The target is the protein component of ribonuclease P from Candidatus Purcelliella pentastirinorum, part of the enzyme that trims the 5′ ends of precursor tRNAs. Its binding site spans a β-sheet and neighbouring helices and loops, mixing hydrophobic side chains with lysines and arginines.

Target sequence: MNFCYSKKYRLLHNFEFKNILFKKNRVITLFFNVFFIYNNLIFPRLGIIISKKVIRLSSDRNRIKRLLRESFRMNKKNIRFIDFVIFPKRILCNLNNNEIFKLLDDLWCRYAINN

The starting design, a 66-residue minibinder: ETFEFDADELGVDPEKVVGVLLLDELTVIVFARDENGEVVAHVGSYANEDSDDFELIFILKVEDLQ

The predicted pose of the binder on its target:
Amino acid sequence: MNFCYSKKYRLLHNFEFKNILFKKNRVITLFFNVFFIYNNLIFPRLGIIISKKVIRLSSDRNRIKRLLRESFRMNKKNIRFIDFVIFPKRILCNLNNNEIFKLLDDLWCRYAINN
Amino acid sequence: ETFEFDADELGVDPEKVVGVLLLDELTVIVFARDENGEVVAHVGSYANEDSDDFELIFILKVEDLQ
């Protein structure tokens, strides 16, 4: 018997997922798609979801993950209590590290505590 | 906290995603439209905190949850 399946199924049933599906809490850009939801925590969270079919080279995927994690870590004290889930697109890999940090700084700035 | 997931292991097309929920430190739910336009929940999880093994646990039509 798989208790993990049963617990996860009940969690799905108990969530108010209408807020997830109907509140268009997403930003679509050339470089990535971002989904965001205010959480009930006292800190923001970051999810990164990459497809190997979209970003084929593991070195590219690892670089993007590292840059996202570092940018988030450096800015999280000034970010609202939001869960961000980011889907990087292939074209993001064409930018250098500084260009990617600028894009991410602009993203975090939109959700800064004082904005 | 930062979480990392593989869309291919979740069985989702990133362009069809309409929502995401971070359930806990091991588990993500991705809501995506299927070929019929119906919203489907793809639930994936790492087995435990020390595991690199990610599993797609189940896929459910959202209408079946209501």

The binder's first strand pairs with the target's backbone along Leu46, Ile48 and Ile50, while its other strands lie against the target's sheet and N-terminal helices. Nothing here is measured: the structures are predicted, and each effect comes from comparing how the modelled interfaces rate. Every round mutates the best design so far, called the baseline.

The first round changes binder valine 20 to alanine. The valine sits in the second strand, against the target's Phe35, Val85 and Phe87. This design is predicted to bind better and becomes the baseline. Ala20 touches the same residues, while contacts shift elsewhere: binder Pro14 reaches target Val54 and binder Val18 gains a backbone hydrogen bond to target Arg26, though binder Leu22 loses one to target Arg45. A smaller side chain probably lets the two proteins settle together more comfortably.

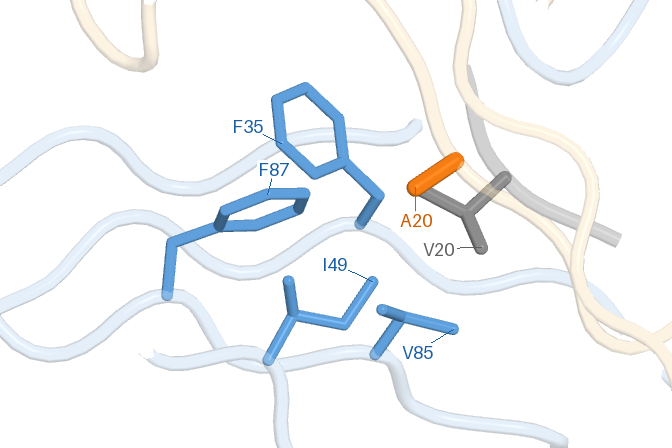
Valine 20 to alanine beside target Phe35, Ile49, Val85 and Phe87, with the old side chain gray, the new one orange and the target's residues blue. In every panel, a dashed line is a polar contact in that particular model; the text follows the consensus of the predictions, so the two can differ.

Next comes glutamine 66 to serine, at the binder's C-terminus, where the glutamine rests on target His13. Predicted binding is essentially unchanged, so the baseline stays. Serine only grazes the target's His13 and Phe15, suggesting that the longer side chain contributes little.

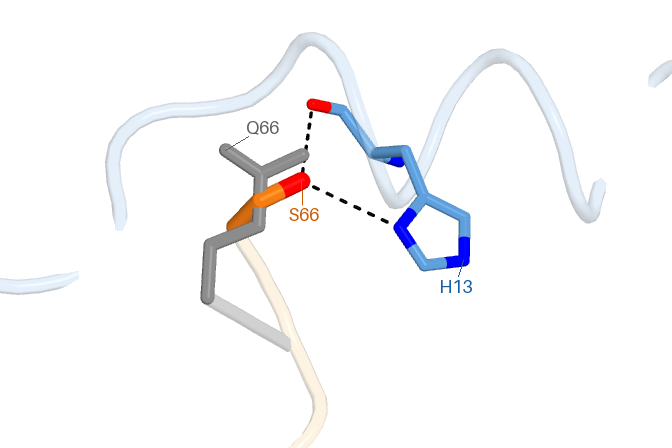
Glutamine 66 to serine, with target His13.

Round three combines leucine 21 to proline with isoleucine 57 to leucine. Binder Leu21 touches target Phe15 and Ile20, and binder Ile57 touches target Tyr5 and Lys8. The modelled interaction gets much weaker. Both replacements keep those partners, so the trouble may lie in the backbone: proline has no amide hydrogen and fits poorly within a strand. The pairing leaves that suspicion untested.

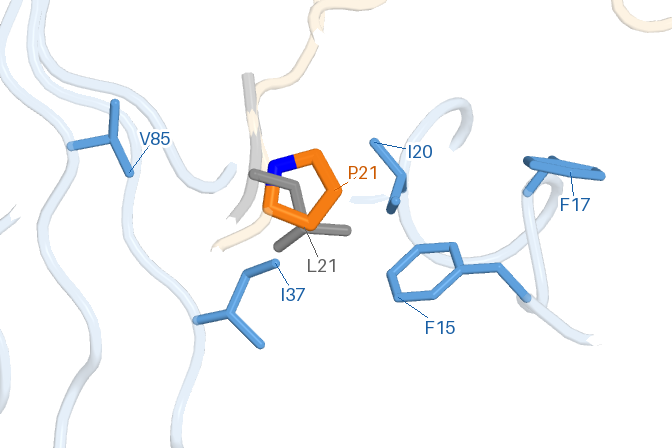
Leucine 21 to proline, with target residues including Phe15, Phe17 and Ile20.

Round four takes valine 18 to leucine, at the second-strand position whose backbone bonds to target Arg26. The variant is predicted to bind worse. Leu18 lies against the target's Asn33, Phe35 and Phe87, and the binder adopts a different pose. Accommodating the longer side chain may cost more than these contacts return.

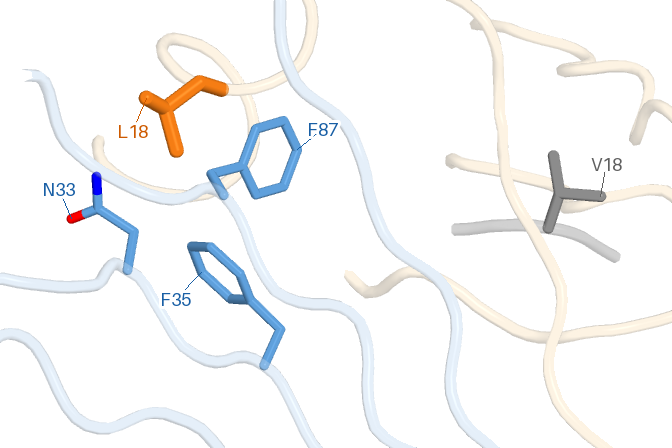
Valine 18 to leucine near target Asn33, Phe35 and Phe87, with the old binder laid onto the new pose.

Phenylalanine 31 to aspartate and leucine 65 to isoleucine come together in round five. Binder Phe31, in the third strand, covers the target's Phe17, Ile20 and Leu21, and binder Leu65 also meets Phe17. The pair is predicted to diminish binding sharply. No reliable placement of the binder emerges, so new contacts cannot be read. Putting a charge against a hydrophobic patch is the likelier cause, although neither mutation is tested alone.

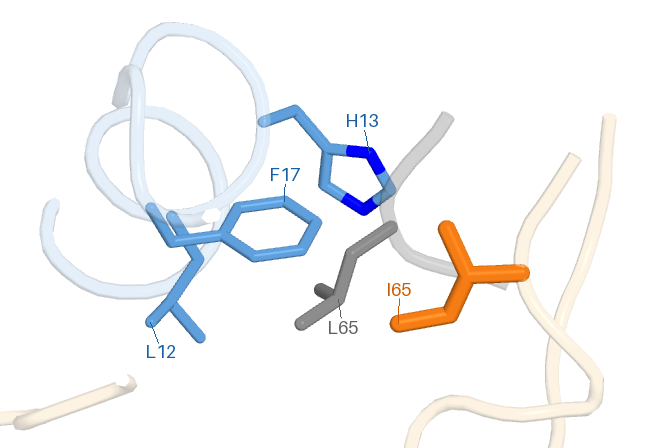
Leucine 65 to isoleucine near target Leu12, His13 and Phe17, with the variant laid onto the earlier design's pose.

Round six changes phenylalanine 5 to tryptophan and alanine 7 to valine. In the baseline, binder Phe5 leans on target Ile49 and bonds to the backbone of Ile48, while binder Ala7 touches target Ser51 and bonds to the backbone of Ile50. This design is predicted to bind far worse. Yet the backbone bonds survive, Trp5 adds contact with target Gly47 and a bond to Ile50, and Val7 reaches Ile49. Binder Val28 loses Ile49, perhaps through crowding, but the contacts do not clearly explain so large a drop.

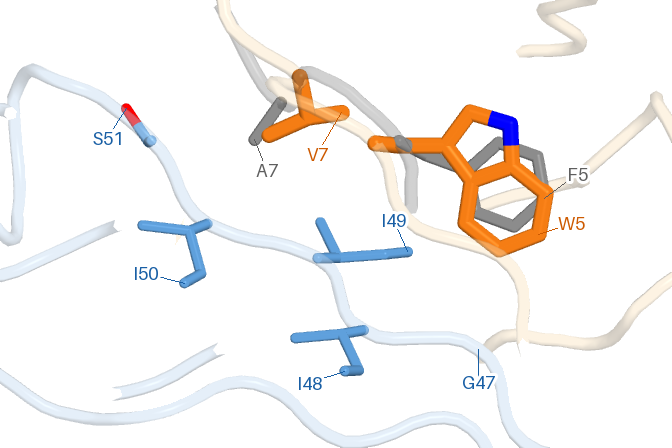
Phenylalanine 5 to tryptophan and alanine 7 to valine, along target Gly47 to Ser51.

In round seven, valine 40 to tryptophan alters a fourth-strand position with no consistent target contact. The modelled interaction holds level, and the baseline is unchanged. Tryptophan finds no lasting partner either, presumably because it lies away from the interface.

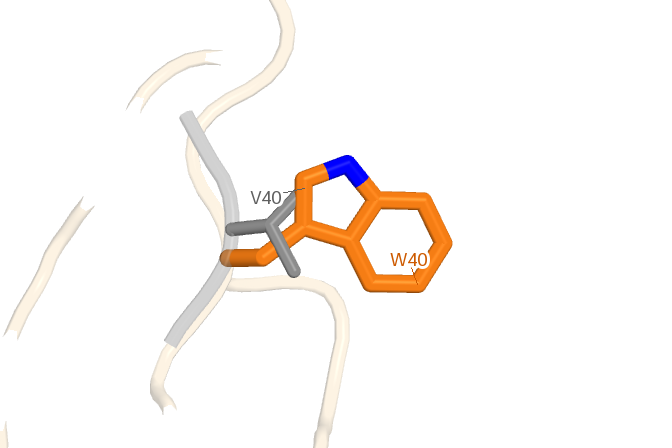
Valine 40 to tryptophan, with no target residue close enough to draw.

Round eight tries phenylalanine 58 to tyrosine, where the ring in the binder's fifth strand meets target Tyr5, Lys8, Tyr9 and Leu12. The variant is predicted to bind about as well and is not kept. Tyr58 hydrogen-bonds to the backbone of Tyr5 and still touches Tyr9 and Leu12, so the polar bond may simply offset reduced packing.

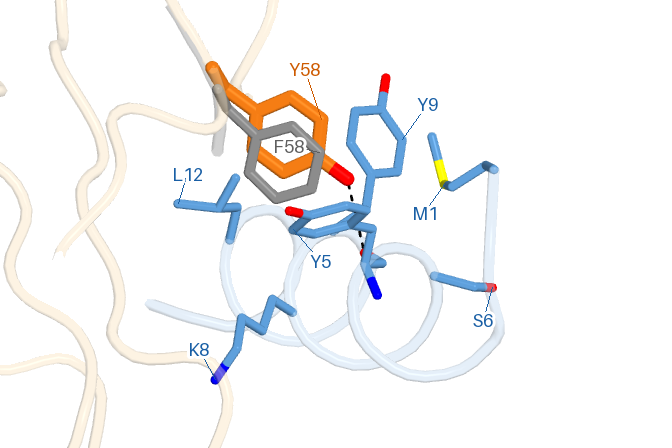
Phenylalanine 58 to tyrosine, with target residues including Tyr5, Lys8, Tyr9 and Leu12.

Round nine mutates alanine 20 to leucine, at the site facing target Phe35, Val85 and Phe87. A much weaker interaction is predicted. Leucine keeps Phe35 and Val85 but loses Phe87, and the contacts with target Val54 and Arg26 gained in round one disappear. With alanine ahead of both valine and leucine, space here appears tight.

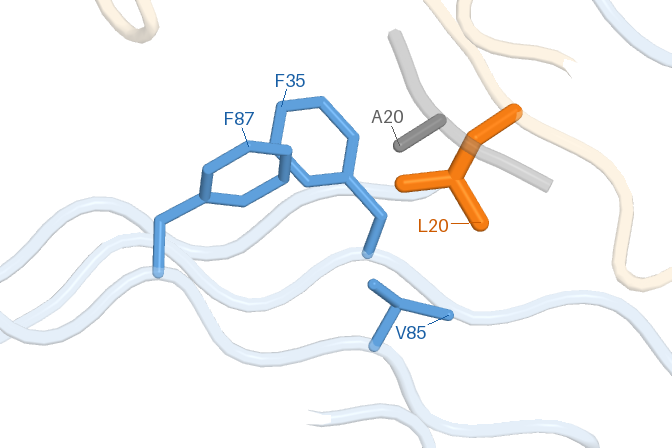
Alanine 20 to leucine, with target Phe35, Val85 and Phe87.

Leucine 22 to isoleucine accompanies serine 45 to asparagine in round ten. Binder Leu22 lies on the target's Arg45, Asp83 and Val85, and binder Ser45 touches target Lys8. Together they are predicted to diminish binding. Ile22 gains a backbone bond to Arg45 but gives up Asp83, Asn45 has no stable partner, and binder Phe31 loses target Leu21. Looser packing could be responsible, arising from either mutation.

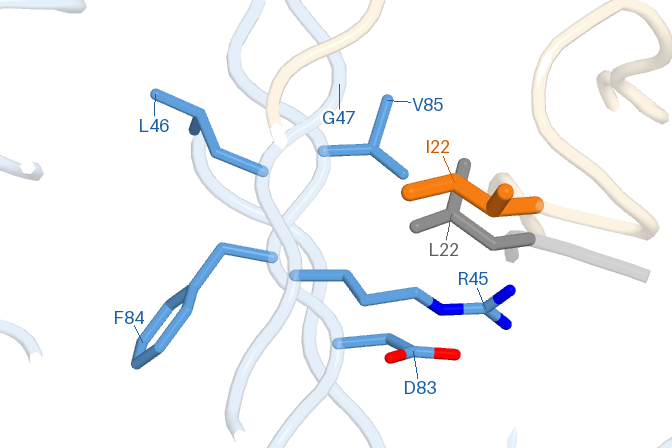
Leucine 22 to isoleucine, with target residues including Arg45, Asp83 and Val85.

Round eleven pairs leucine 23 to valine with isoleucine 57 to proline. Binder Leu23 reaches target Leu12 and Phe15, while binder Ile57 rests on target Tyr5 and Lys8. The modelled interaction weakens greatly. Val23 touches Leu11 instead, and Pro57 no longer holds on to the target. Shorter reach and a proline-disturbed strand are both plausible causes.

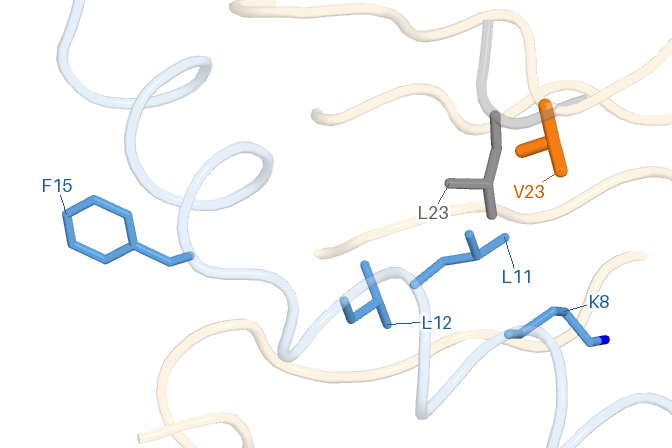
Leucine 23 to valine, with target Lys8, Leu11, Leu12 and Phe15.

The twelfth round makes leucine 22 to glutamine and leucine 65 to tyrosine, replacing the binder side chains on target Arg45, Asp83 and Val85 and on target Phe17, respectively. The result is predicted to bind much worse. Tyr65 keeps Phe17 and adds packing and a hydrogen bond at target Leu12, but Gln22 merely brushes its neighbours, and binder Phe3 loses Arg45. Lost hydrophobic packing at position 22 is a reasonable guess, though the tyrosine may share the blame.

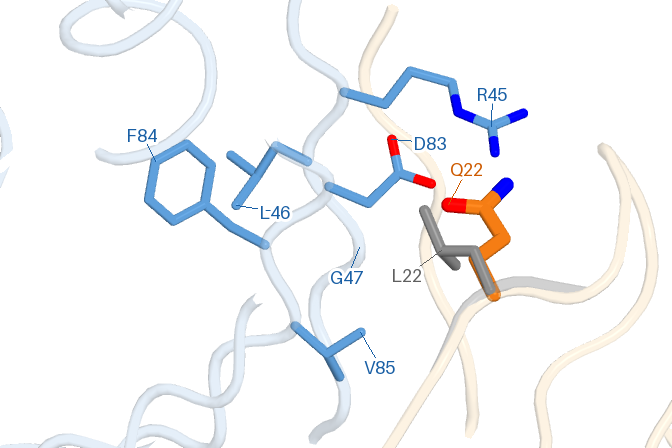
Leucine 22 to glutamine, with target residues including Arg45, Gly47, Asp83 and Val85.

Round thirteen is phenylalanine 3 to tyrosine. This binder residue lies on target Arg45 and bonds to the backbone of Leu46 and Ile48. The prediction shows no real change, and the baseline stands. Tyrosine preserves all these contacts, so the shared ring seems sufficient.

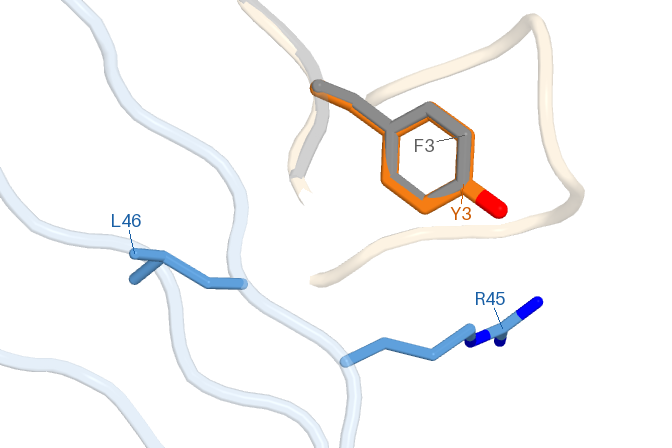
Phenylalanine 3 to tyrosine, with target Arg45 and Leu46.

Round fourteen brings glutamate 1 to methionine and alanine 7 to leucine, at opposite ends of the binder's first strand. Glu1 bonds to the backbone of target Leu46, and Ala7 to that of Ile50 while touching Ser51. The pair is predicted to boost binding, and both mutations enter the baseline. The backbone bonds remain, Met1 now lies on target Phe43, and Leu7 extends to target Ile49 and Phe87. Added hydrophobic contact probably helps, but the credit cannot be divided. Valine also reached Ile49 in round six, with a different companion mutation, so that contact alone guarantees nothing.

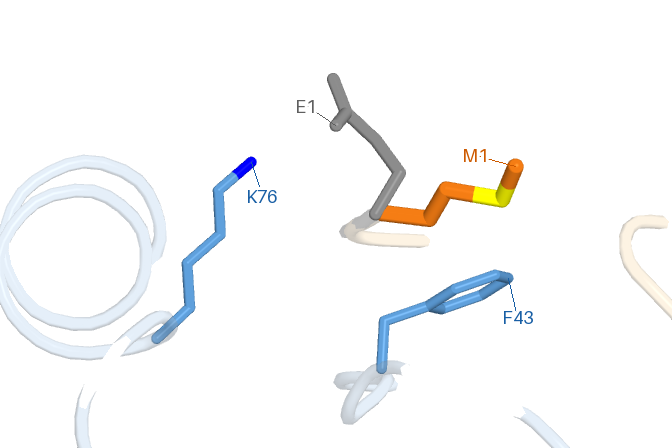
Glutamate 1 to methionine, with target Phe43 and Lys76.

In round fifteen, threonine 2 to methionine joins phenylalanine 3 to leucine. Binder Thr2 touches the target's Leu46, Ile48 and Arg69, and binder Phe3 covers target Arg45. The modelled interaction gets weaker. Met2 trades Ile48 for Phe72, while Leu3 keeps its backbone bonds but loses Arg45. Flat rings stack well on arginine, which would fit tyrosine being tolerated, although the methionine could also contribute.

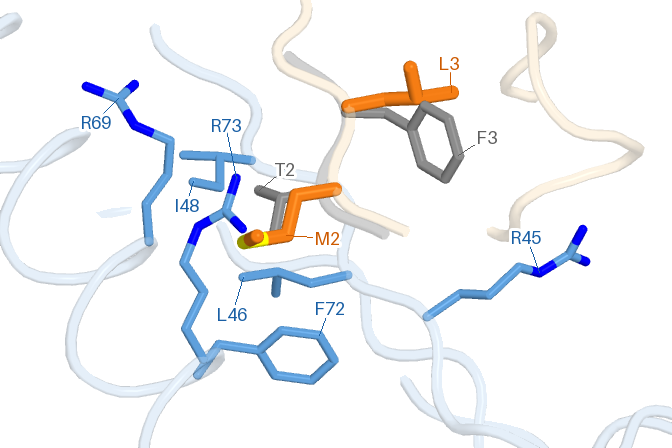
Threonine 2 to methionine and phenylalanine 3 to leucine, with target residues including Arg45, Ile48, Arg69 and Phe72.

Round sixteen changes glutamate 25 to proline, in a binder loop without regular target contact. This variant is predicted to bind worse. Proline makes no steady contact either, and binder Val28 loses target Ile49. An altered loop shape might be the cause, but the contacts explain little.

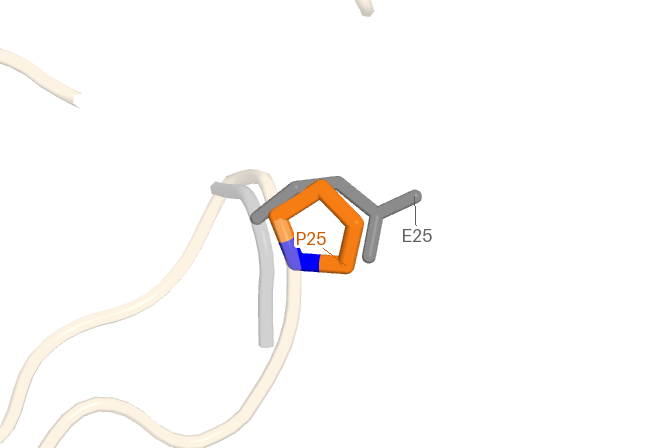
Glutamate 25 to proline, with no target residue close enough to draw.

The best design overall comes from round fourteen and carries valine 20 to alanine, glutamate 1 to methionine and alanine 7 to leucine. It is predicted to bind far better than the start, with a confidently modelled interface.

Its sequence: MTFEFDLDELGVDPEKVVGALLLDELTVIVFARDENGEVVAHVGSYANEDSDDFELIFILKVEDLQ

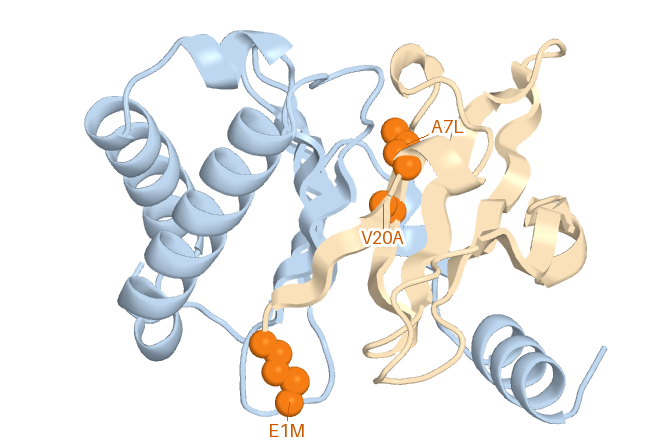
The final complex, with the target pale blue, the binder pale orange and side chains that differ from the start as orange spheres.

For this target, the predictions favor a binder strand paired with the backbone of Leu46, Ile48 and Ile50. Along it, the best design places an aromatic ring at position 3 on target Arg45, Glu4 in salt bridges with target Lys65 and Arg69, and Phe5 on target Ile49. Methionine at 1 and leucine at 7, favored as a pair, cover target Phe43 and Phe87. The clearest preference is a small side chain at binder position 20, facing target Val85 and Phe87, with valine preferred to leucine at nearby 18.

Evidence from paired mutations more tentatively supports keeping leucines at binder positions 21 to 23 and Phe31 on the target's Phe17, Ile20 and Leu21. The predictions argue against bulk at position 20 and caution against tryptophan at 5, polar or charged groups on the hydrophobic patches, and new prolines in the strands or at loop position 25.